Engineer: The target is a BLUF domain-containing protein from Acinetobacter.

Target sequence: MLIRLCYSSKYKQGQFTLVEDIRDILVVARRFNQQHHICGVLYYADGSFFQCLEGENNTVRDLYDSILKDNRHQNVTLLKIDQIKSIKFENWTMKYVESSNPIKSFFKKLNFGSFVPEQLDFKQLDQTLDLLYTEREQLFYSDLSDKNRIFSHYF

Starting binder: DEKEMSDEEFEIFEDIAMQGKENGNLEQLMELYEFIKKEYGESEDGKELLEVLEDIIKEVKKKEKQ

Analyst: All structures and outcomes here are computed rather than measured, and real binding may differ.

Engineer: What's the predicted effect of Gln28→Thr on binding?

Analyst: Positive, so this becomes the current lead. On binder helix 2, glutamine hydrogen-bonds to target Glu98, whereas the shorter threonine only grazes it and Val19. Binder Glu8 gains contact with target Val27, but binder Asn23 loses a hydrogen bond. These contacts don't readily explain the gain.

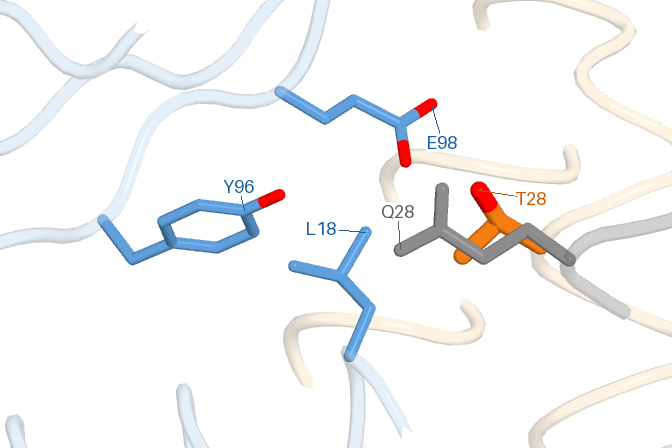
Gln28→Thr with target Leu18, Tyr96 and Glu98; old side chains are gray, new ones orange and target residues blue. Here and below, any dashes link polar atoms that lie close in one sampled model; the text counts only contacts that most of the models share.

Engineer: After Glu9→Lys/Glu11→Asp, does predicted binding go down?

Analyst: Yes, sharply, with no reliable bound arrangement. Both sit on binder helix 1, where Glu11 has no steady partner but Glu9 forms a salt bridge with target Arg23. Lysine would probably repel that arginine, though either swap could contribute.

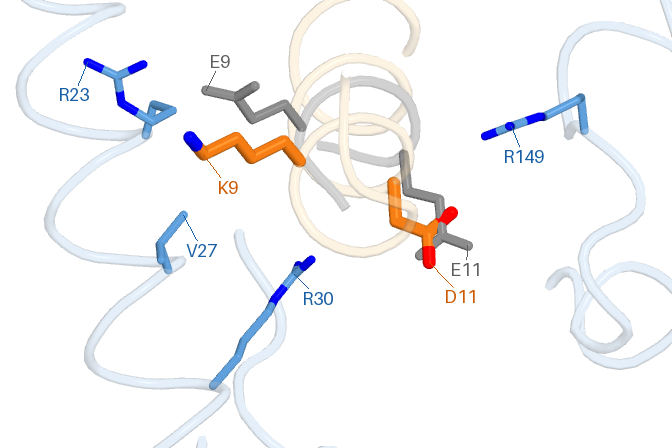
Glu9→Lys/Glu11→Asp with target Arg23, Val27 and Arg30.

Engineer: Does Glu31→Lys/Leu32→Arg weaken or strengthen the modelled grip?

Analyst: Weakens it greatly, leaving the binder's placement uncertain. In the lead, both helix 2 residues rest on target Val19, and Glu31 hydrogen-bonds to target Thr17 and the Leu18 backbone. Long, positive side chains probably suit neither job.

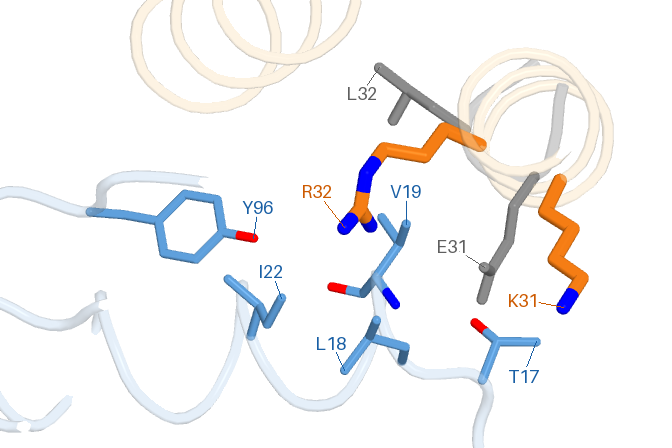
Glu31→Lys/Leu32→Arg, laid onto the earlier pose, with target Thr17, Leu18 and Val19.

Engineer: Say what Glu11→Asp alone does to the predicted interaction.

Analyst: It loosens it. Aspartate only brushes target Arg30, and binder Glu8 leaves target Val27. Since Glu11 has no steady contact to lose, the cost may reflect aspartate's poorer fit in helices.

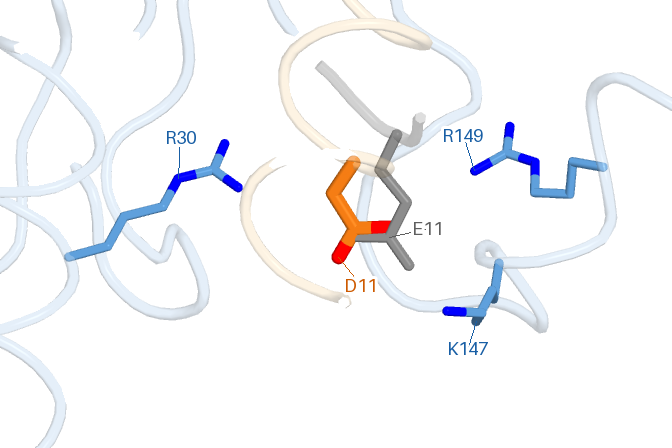
Glu11→Asp with target Arg30, Lys147 and Arg149.

Engineer: Is Met18→Phe predicted to bind more strongly than the current lead, or more weakly?

Analyst: More weakly. This helix 1 methionine hardly reaches target Asp143, while phenylalanine packs against target Leu139 and Ile150. However, binder Asp15 loses its salt bridge to target Arg136, so the rigid ring may gain contact at its neighbours' expense.

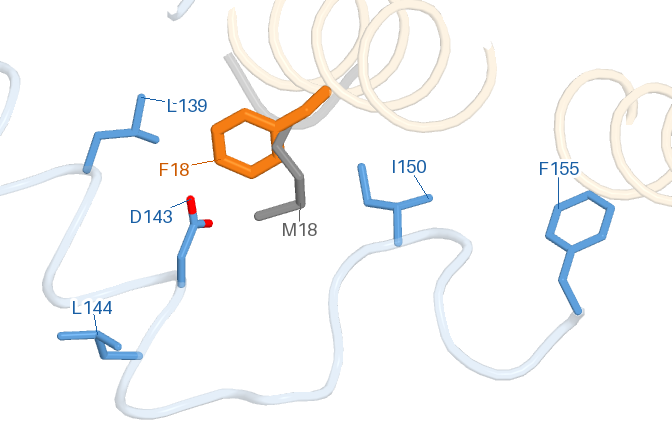
Met18→Phe with target Leu139, Asp143 and Ile150.

Engineer: What's the computed effect of Glu11→Asp/Glu31→Val?

Analyst: Negative. Valine keeps the contact with target Val19 but cannot make glutamate's hydrogen bonds to Thr17 and Leu18. Asp11, again skimming target Arg30, is already unfavorable alone, so valine's share is unclear.

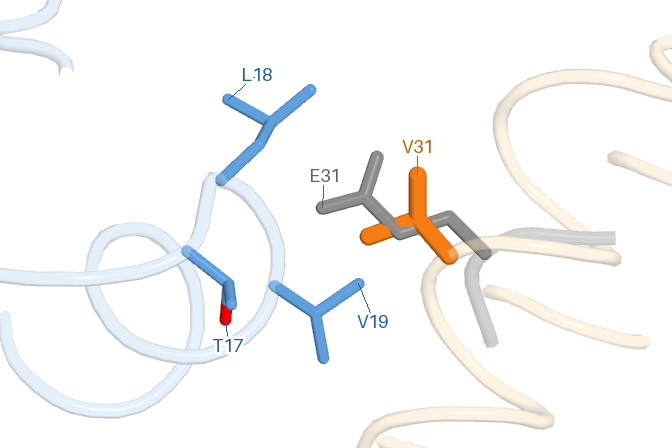
Glu31→Val with target Thr17, Leu18 and Val19.

Engineer: Does expected binding drop with Glu14→Leu?

Analyst: No, it stays about level, and the lead stands. This helix 1 position moves from target Phe151 to Ile150, and binder Phe10 does likewise. Exchanging one hydrophobic contact for another seems to balance out.

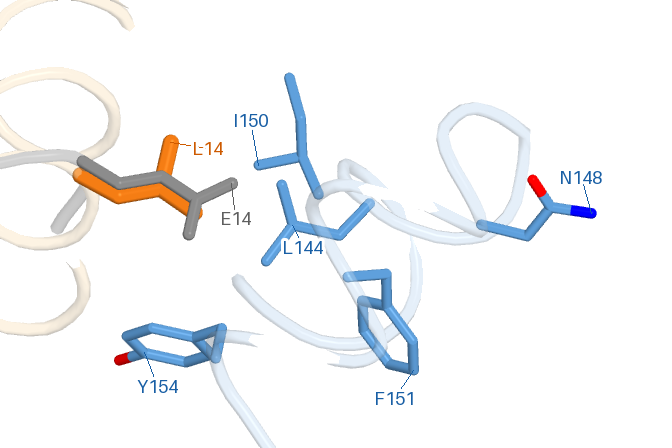
Glu14→Leu with target Ile150 and Phe151.

Engineer: Does Ile12→Val/Glu14→Asp strengthen or weaken the predicted hold?

Analyst: Weakens it. On helix 1, Ile12 packs against target Leu26, and valine adds Arg23 and Arg30. Asp14 meets target Ile150 instead of Phe151, while binder Asp15 switches from target Arg136 to Arg30. The contacts offer no clear cause, but both replacements are shorter and less helix-friendly.

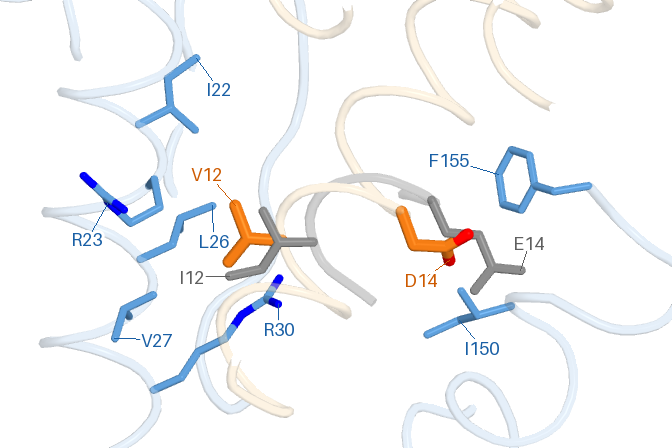
Ile12→Val/Glu14→Asp with target Arg23, Leu26, Arg30 and Ile150.

Engineer: What does Glu8→Leu/Lys21→Ile do to the modelled interaction?

Analyst: Nothing notable; it holds, and neither helix 1 swap is kept. Leu8 retains glutamate's contact with target Val27 and adds Arg30. Ile21 grazes target Tyr154, where lysine has no steady partner. Extra hydrophobic surface here apparently buys little.

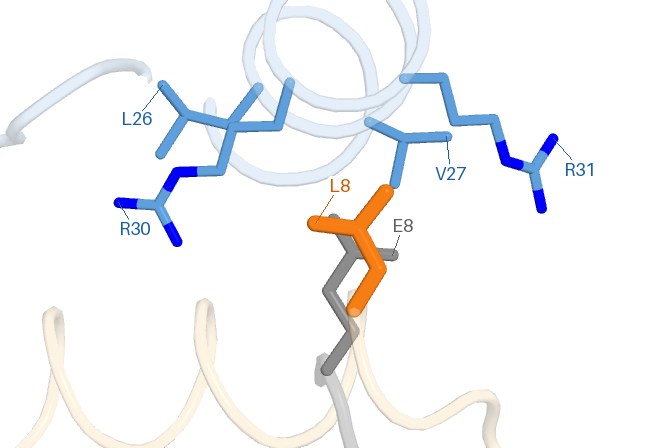
Glu8→Leu with target Val27, Arg30 and Arg31.

Engineer: Which describes Glu9→Lys/Glu14→Ser in the predictions: a stronger binder or a weaker one?

Analyst: A much weaker one, without a dependable docked position. The swaps remove the glutamates that pair with target Arg23 and lean on Phe151. Charge reversal is again a suspect, but serine's small size may also matter.

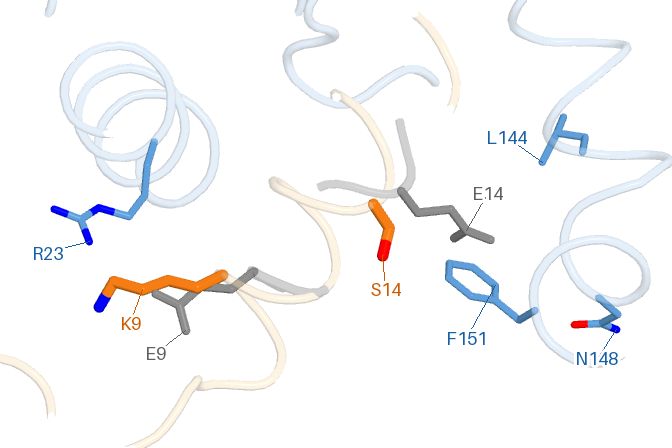
Glu9→Lys/Glu14→Ser with target Arg23 and Phe151.

Engineer: What's the predicted effect of Asp15→Glu/Phe35→Leu?

Analyst: Strongly positive, and both join Thr28 in the current lead. On helix 1, Glu15 bridges to target Arg30 rather than aspartate's partner, Arg136. On helix 2, phenylalanine packs against target Glu20, while leucine fits against Val19, Glu20 and Arg23. The binder shifts, bringing its Phe10 onto target Tyr154 and restoring its Asn23 hydrogen bond to the target Glu98 backbone. Longer reach and a smaller hydrophobic group may seat it better, but neither swap is tested alone.

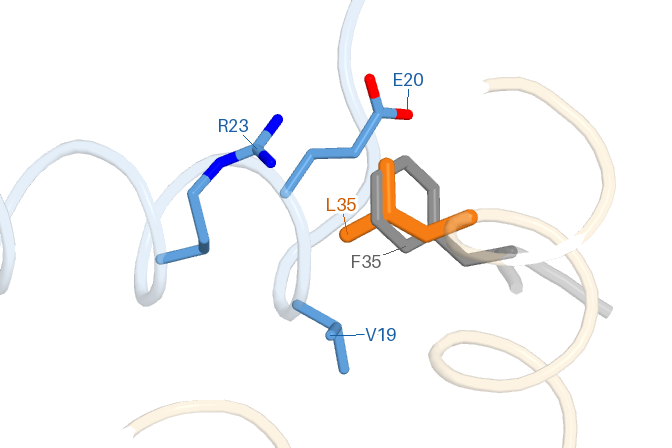
Phe35→Leu with target Val19, Glu20 and Arg23.

Engineer: After Phe10→Tyr/Glu15→Leu, does computed binding fall?

Analyst: No, it stays roughly level, so the lead is unchanged. Phe10 lies against target Phe151, Tyr154 and Phe155; tyrosine keeps Phe151 and hydrogen-bonds to the Arg149 backbone. Leu15 trades the bridge to target Arg30 for packing on Tyr96 and Glu137. In this shifted arrangement, new contacts seem to offset lost ones.

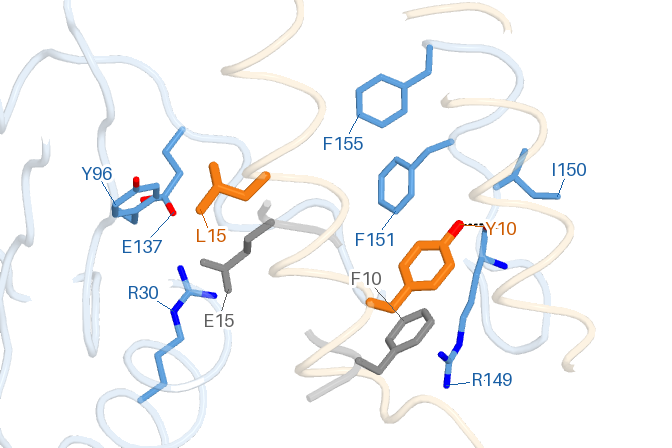
Phe10→Tyr/Glu15→Leu with target Arg30, Tyr96, Arg149 and Phe151.

Engineer: Does Gln19→Lys/Asp45→Asn weaken or strengthen the expected grip?

Analyst: Weakens it greatly. Gln19, on helix 1, hydrogen-bonds to the target backbone at Tyr96 and Glu98, whereas lysine makes only glancing contacts. Asp45, on helix 3, hydrogen-bonds to target Tyr154, while asparagine finds no steady partner. The binder shifts, and either loss could be responsible.

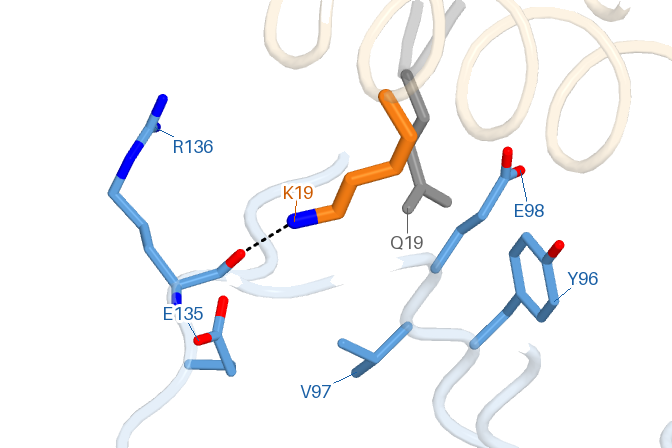
Gln19→Lys with target Tyr96, Glu98 and Arg136.

Engineer: Say what Phe13→Tyr/Glu22→Arg does to the computed interaction.

Analyst: It loosens it. Both are on helix 1. Tyr13 keeps phenylalanine's packing on target Arg23 and adds a hydrogen bond, but binder Glu9 loses its bridge there as the pose moves. Position 22 stays peripheral, brushing target Asn101 and Gln138 instead of Leu139. The hydroxyl may be competing with a better partner.

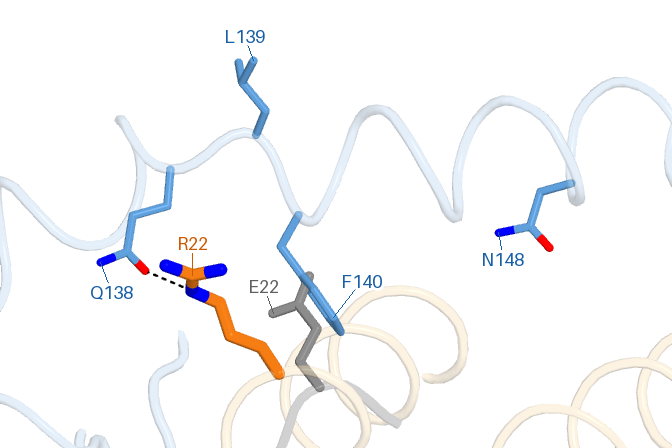
Glu22→Arg with target Gln138 and Leu139.

Engineer: Is Glu9→Lys/Glu22→Ser modelled as stronger or weaker than the current lead?

Analyst: Weaker. Lys9 packs on target Arg23 and Val27, but like charges now sit together in place of a salt bridge. Ser22 loses only a faint contact. The binder shifts, and its Lys38 no longer bridges to target Glu20. Repulsion is a plausible cause.

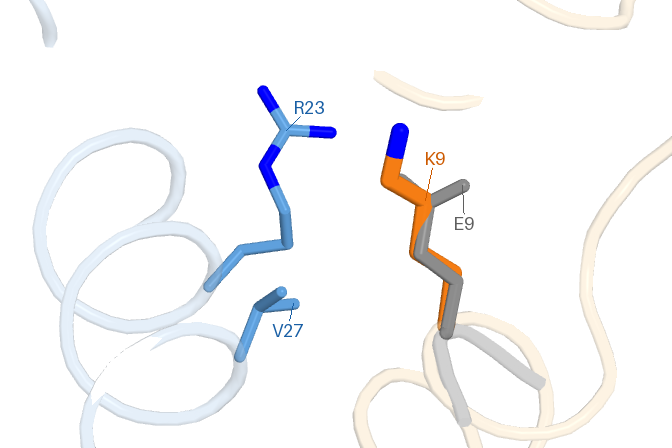
Glu9→Lys with target Arg23 and Val27.

Engineer: What effect is predicted for Leu35→Pro/Ile56→Gln?

Analyst: A strongly negative one. Proline keeps leucine's contact with target Glu20, loses Val19 and Arg23, and may distort helix 2. Position 56, on helix 3, has no steady target contact either way, though polar glutamine could unsettle the binder's own packing.

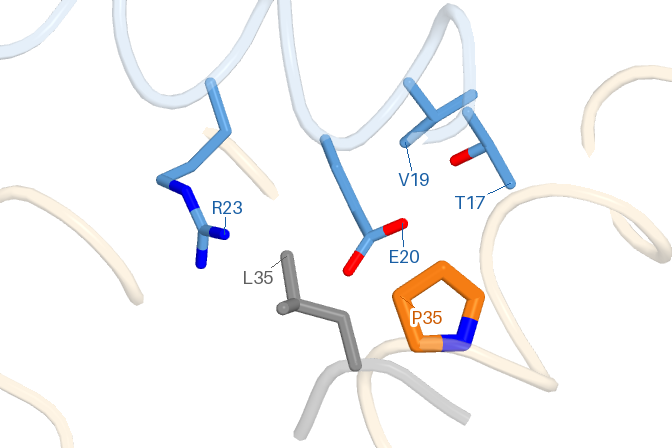
Leu35→Pro with target Val19, Glu20 and Arg23.

Engineer: With Glu9→Trp/Phe13→Ile, does predicted binding go down?

Analyst: Yes, it goes down, and the pose shifts. Tryptophan rests on target Arg23 without glutamate's salt bridge, and isoleucine loses phenylalanine's contact with it. Both probably leave that arginine less well held.

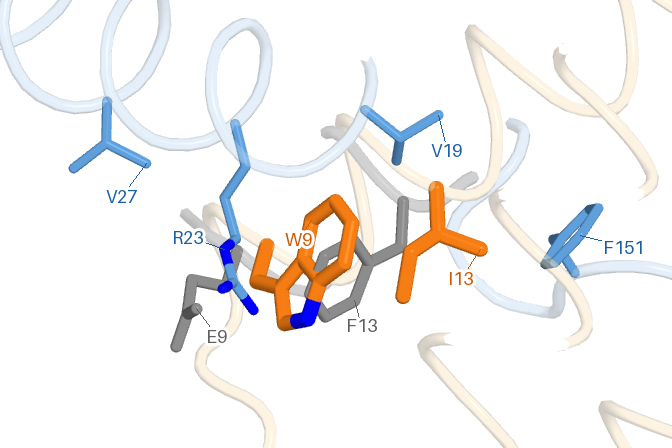
Glu9→Trp/Phe13→Ile with target Arg23 and Val27.

Engineer: Does Glu9→Leu strengthen or weaken the modelled grip?

Analyst: Weakens it greatly. Leucine still packs against target Arg23 but cannot pair with its charge. Binder Ile12 also leaves that arginine, and binder Lys38 loses its bridge to target Glu20. This lone swap suggests that packing cannot replace the acid.

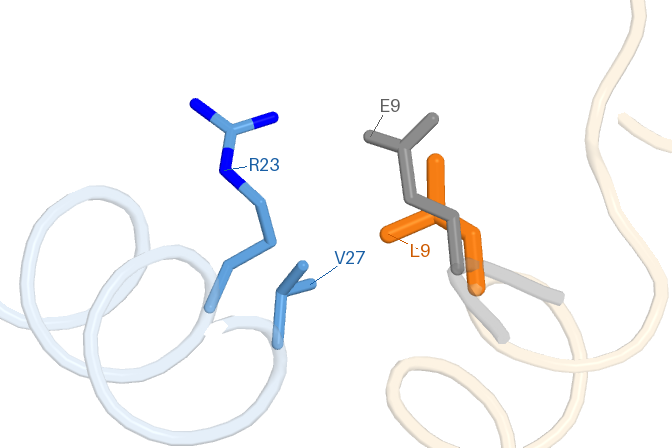
Glu9→Leu with target Arg23 and Val27.

Engineer: Which design comes out best?

Analyst: The one carrying Asp15→Glu/Gln28→Thr/Phe35→Leu, predicted to bind far better than the start, with a confidently modelled interface.

Final binder: DEKEMSDEEFEIFEEIAMQGKENGNLETLMELYELIKKEYGESEDGKELLEVLEDIIKEVKKKEKQ

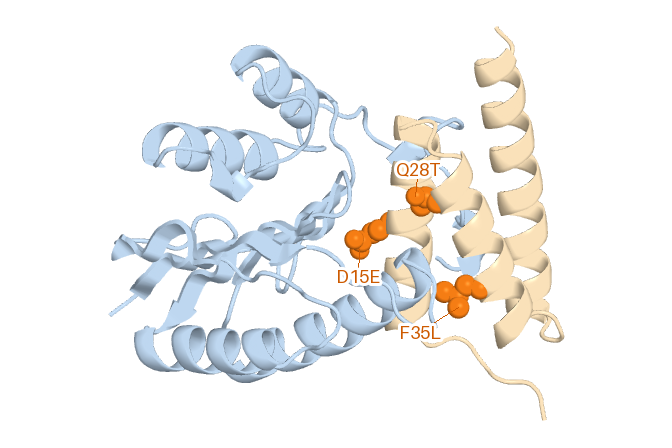
The final complex, target pale blue and binder pale orange, with changed side chains as orange spheres.

Engineer: What does this target want from a binder?

Analyst: The predictions favor surrounding target Arg23 with an acid at binder position 9 and hydrophobic Ile12, Phe13 and Leu35. Every design lacking Glu9 fares worse. Binder Glu15, facing target Arg30, is favored together with Leu35, although its charge seems replaceable alongside Tyr10.

They also favor keeping hydrogen-bonding side chains: binder Gln19 for the target Tyr96 and Glu98 backbone, Thr28 for Glu98, which it bonds in the final pose, Glu31 for the backbone around Val19, and Asp45 for Tyr154. An aromatic at binder position 10 covers target Phe151, and binder Leu32 meets target Val19. Much of this evidence comes from paired swaps.

On the binder, they disfavor positive charge at 9, aspartate at 11, phenylalanine at 18 and, less certainly, positive residues at 19, 31 and 32 or proline at 35. Extra hydrophobic surface at 8, 14 and 21 brings no predicted gain.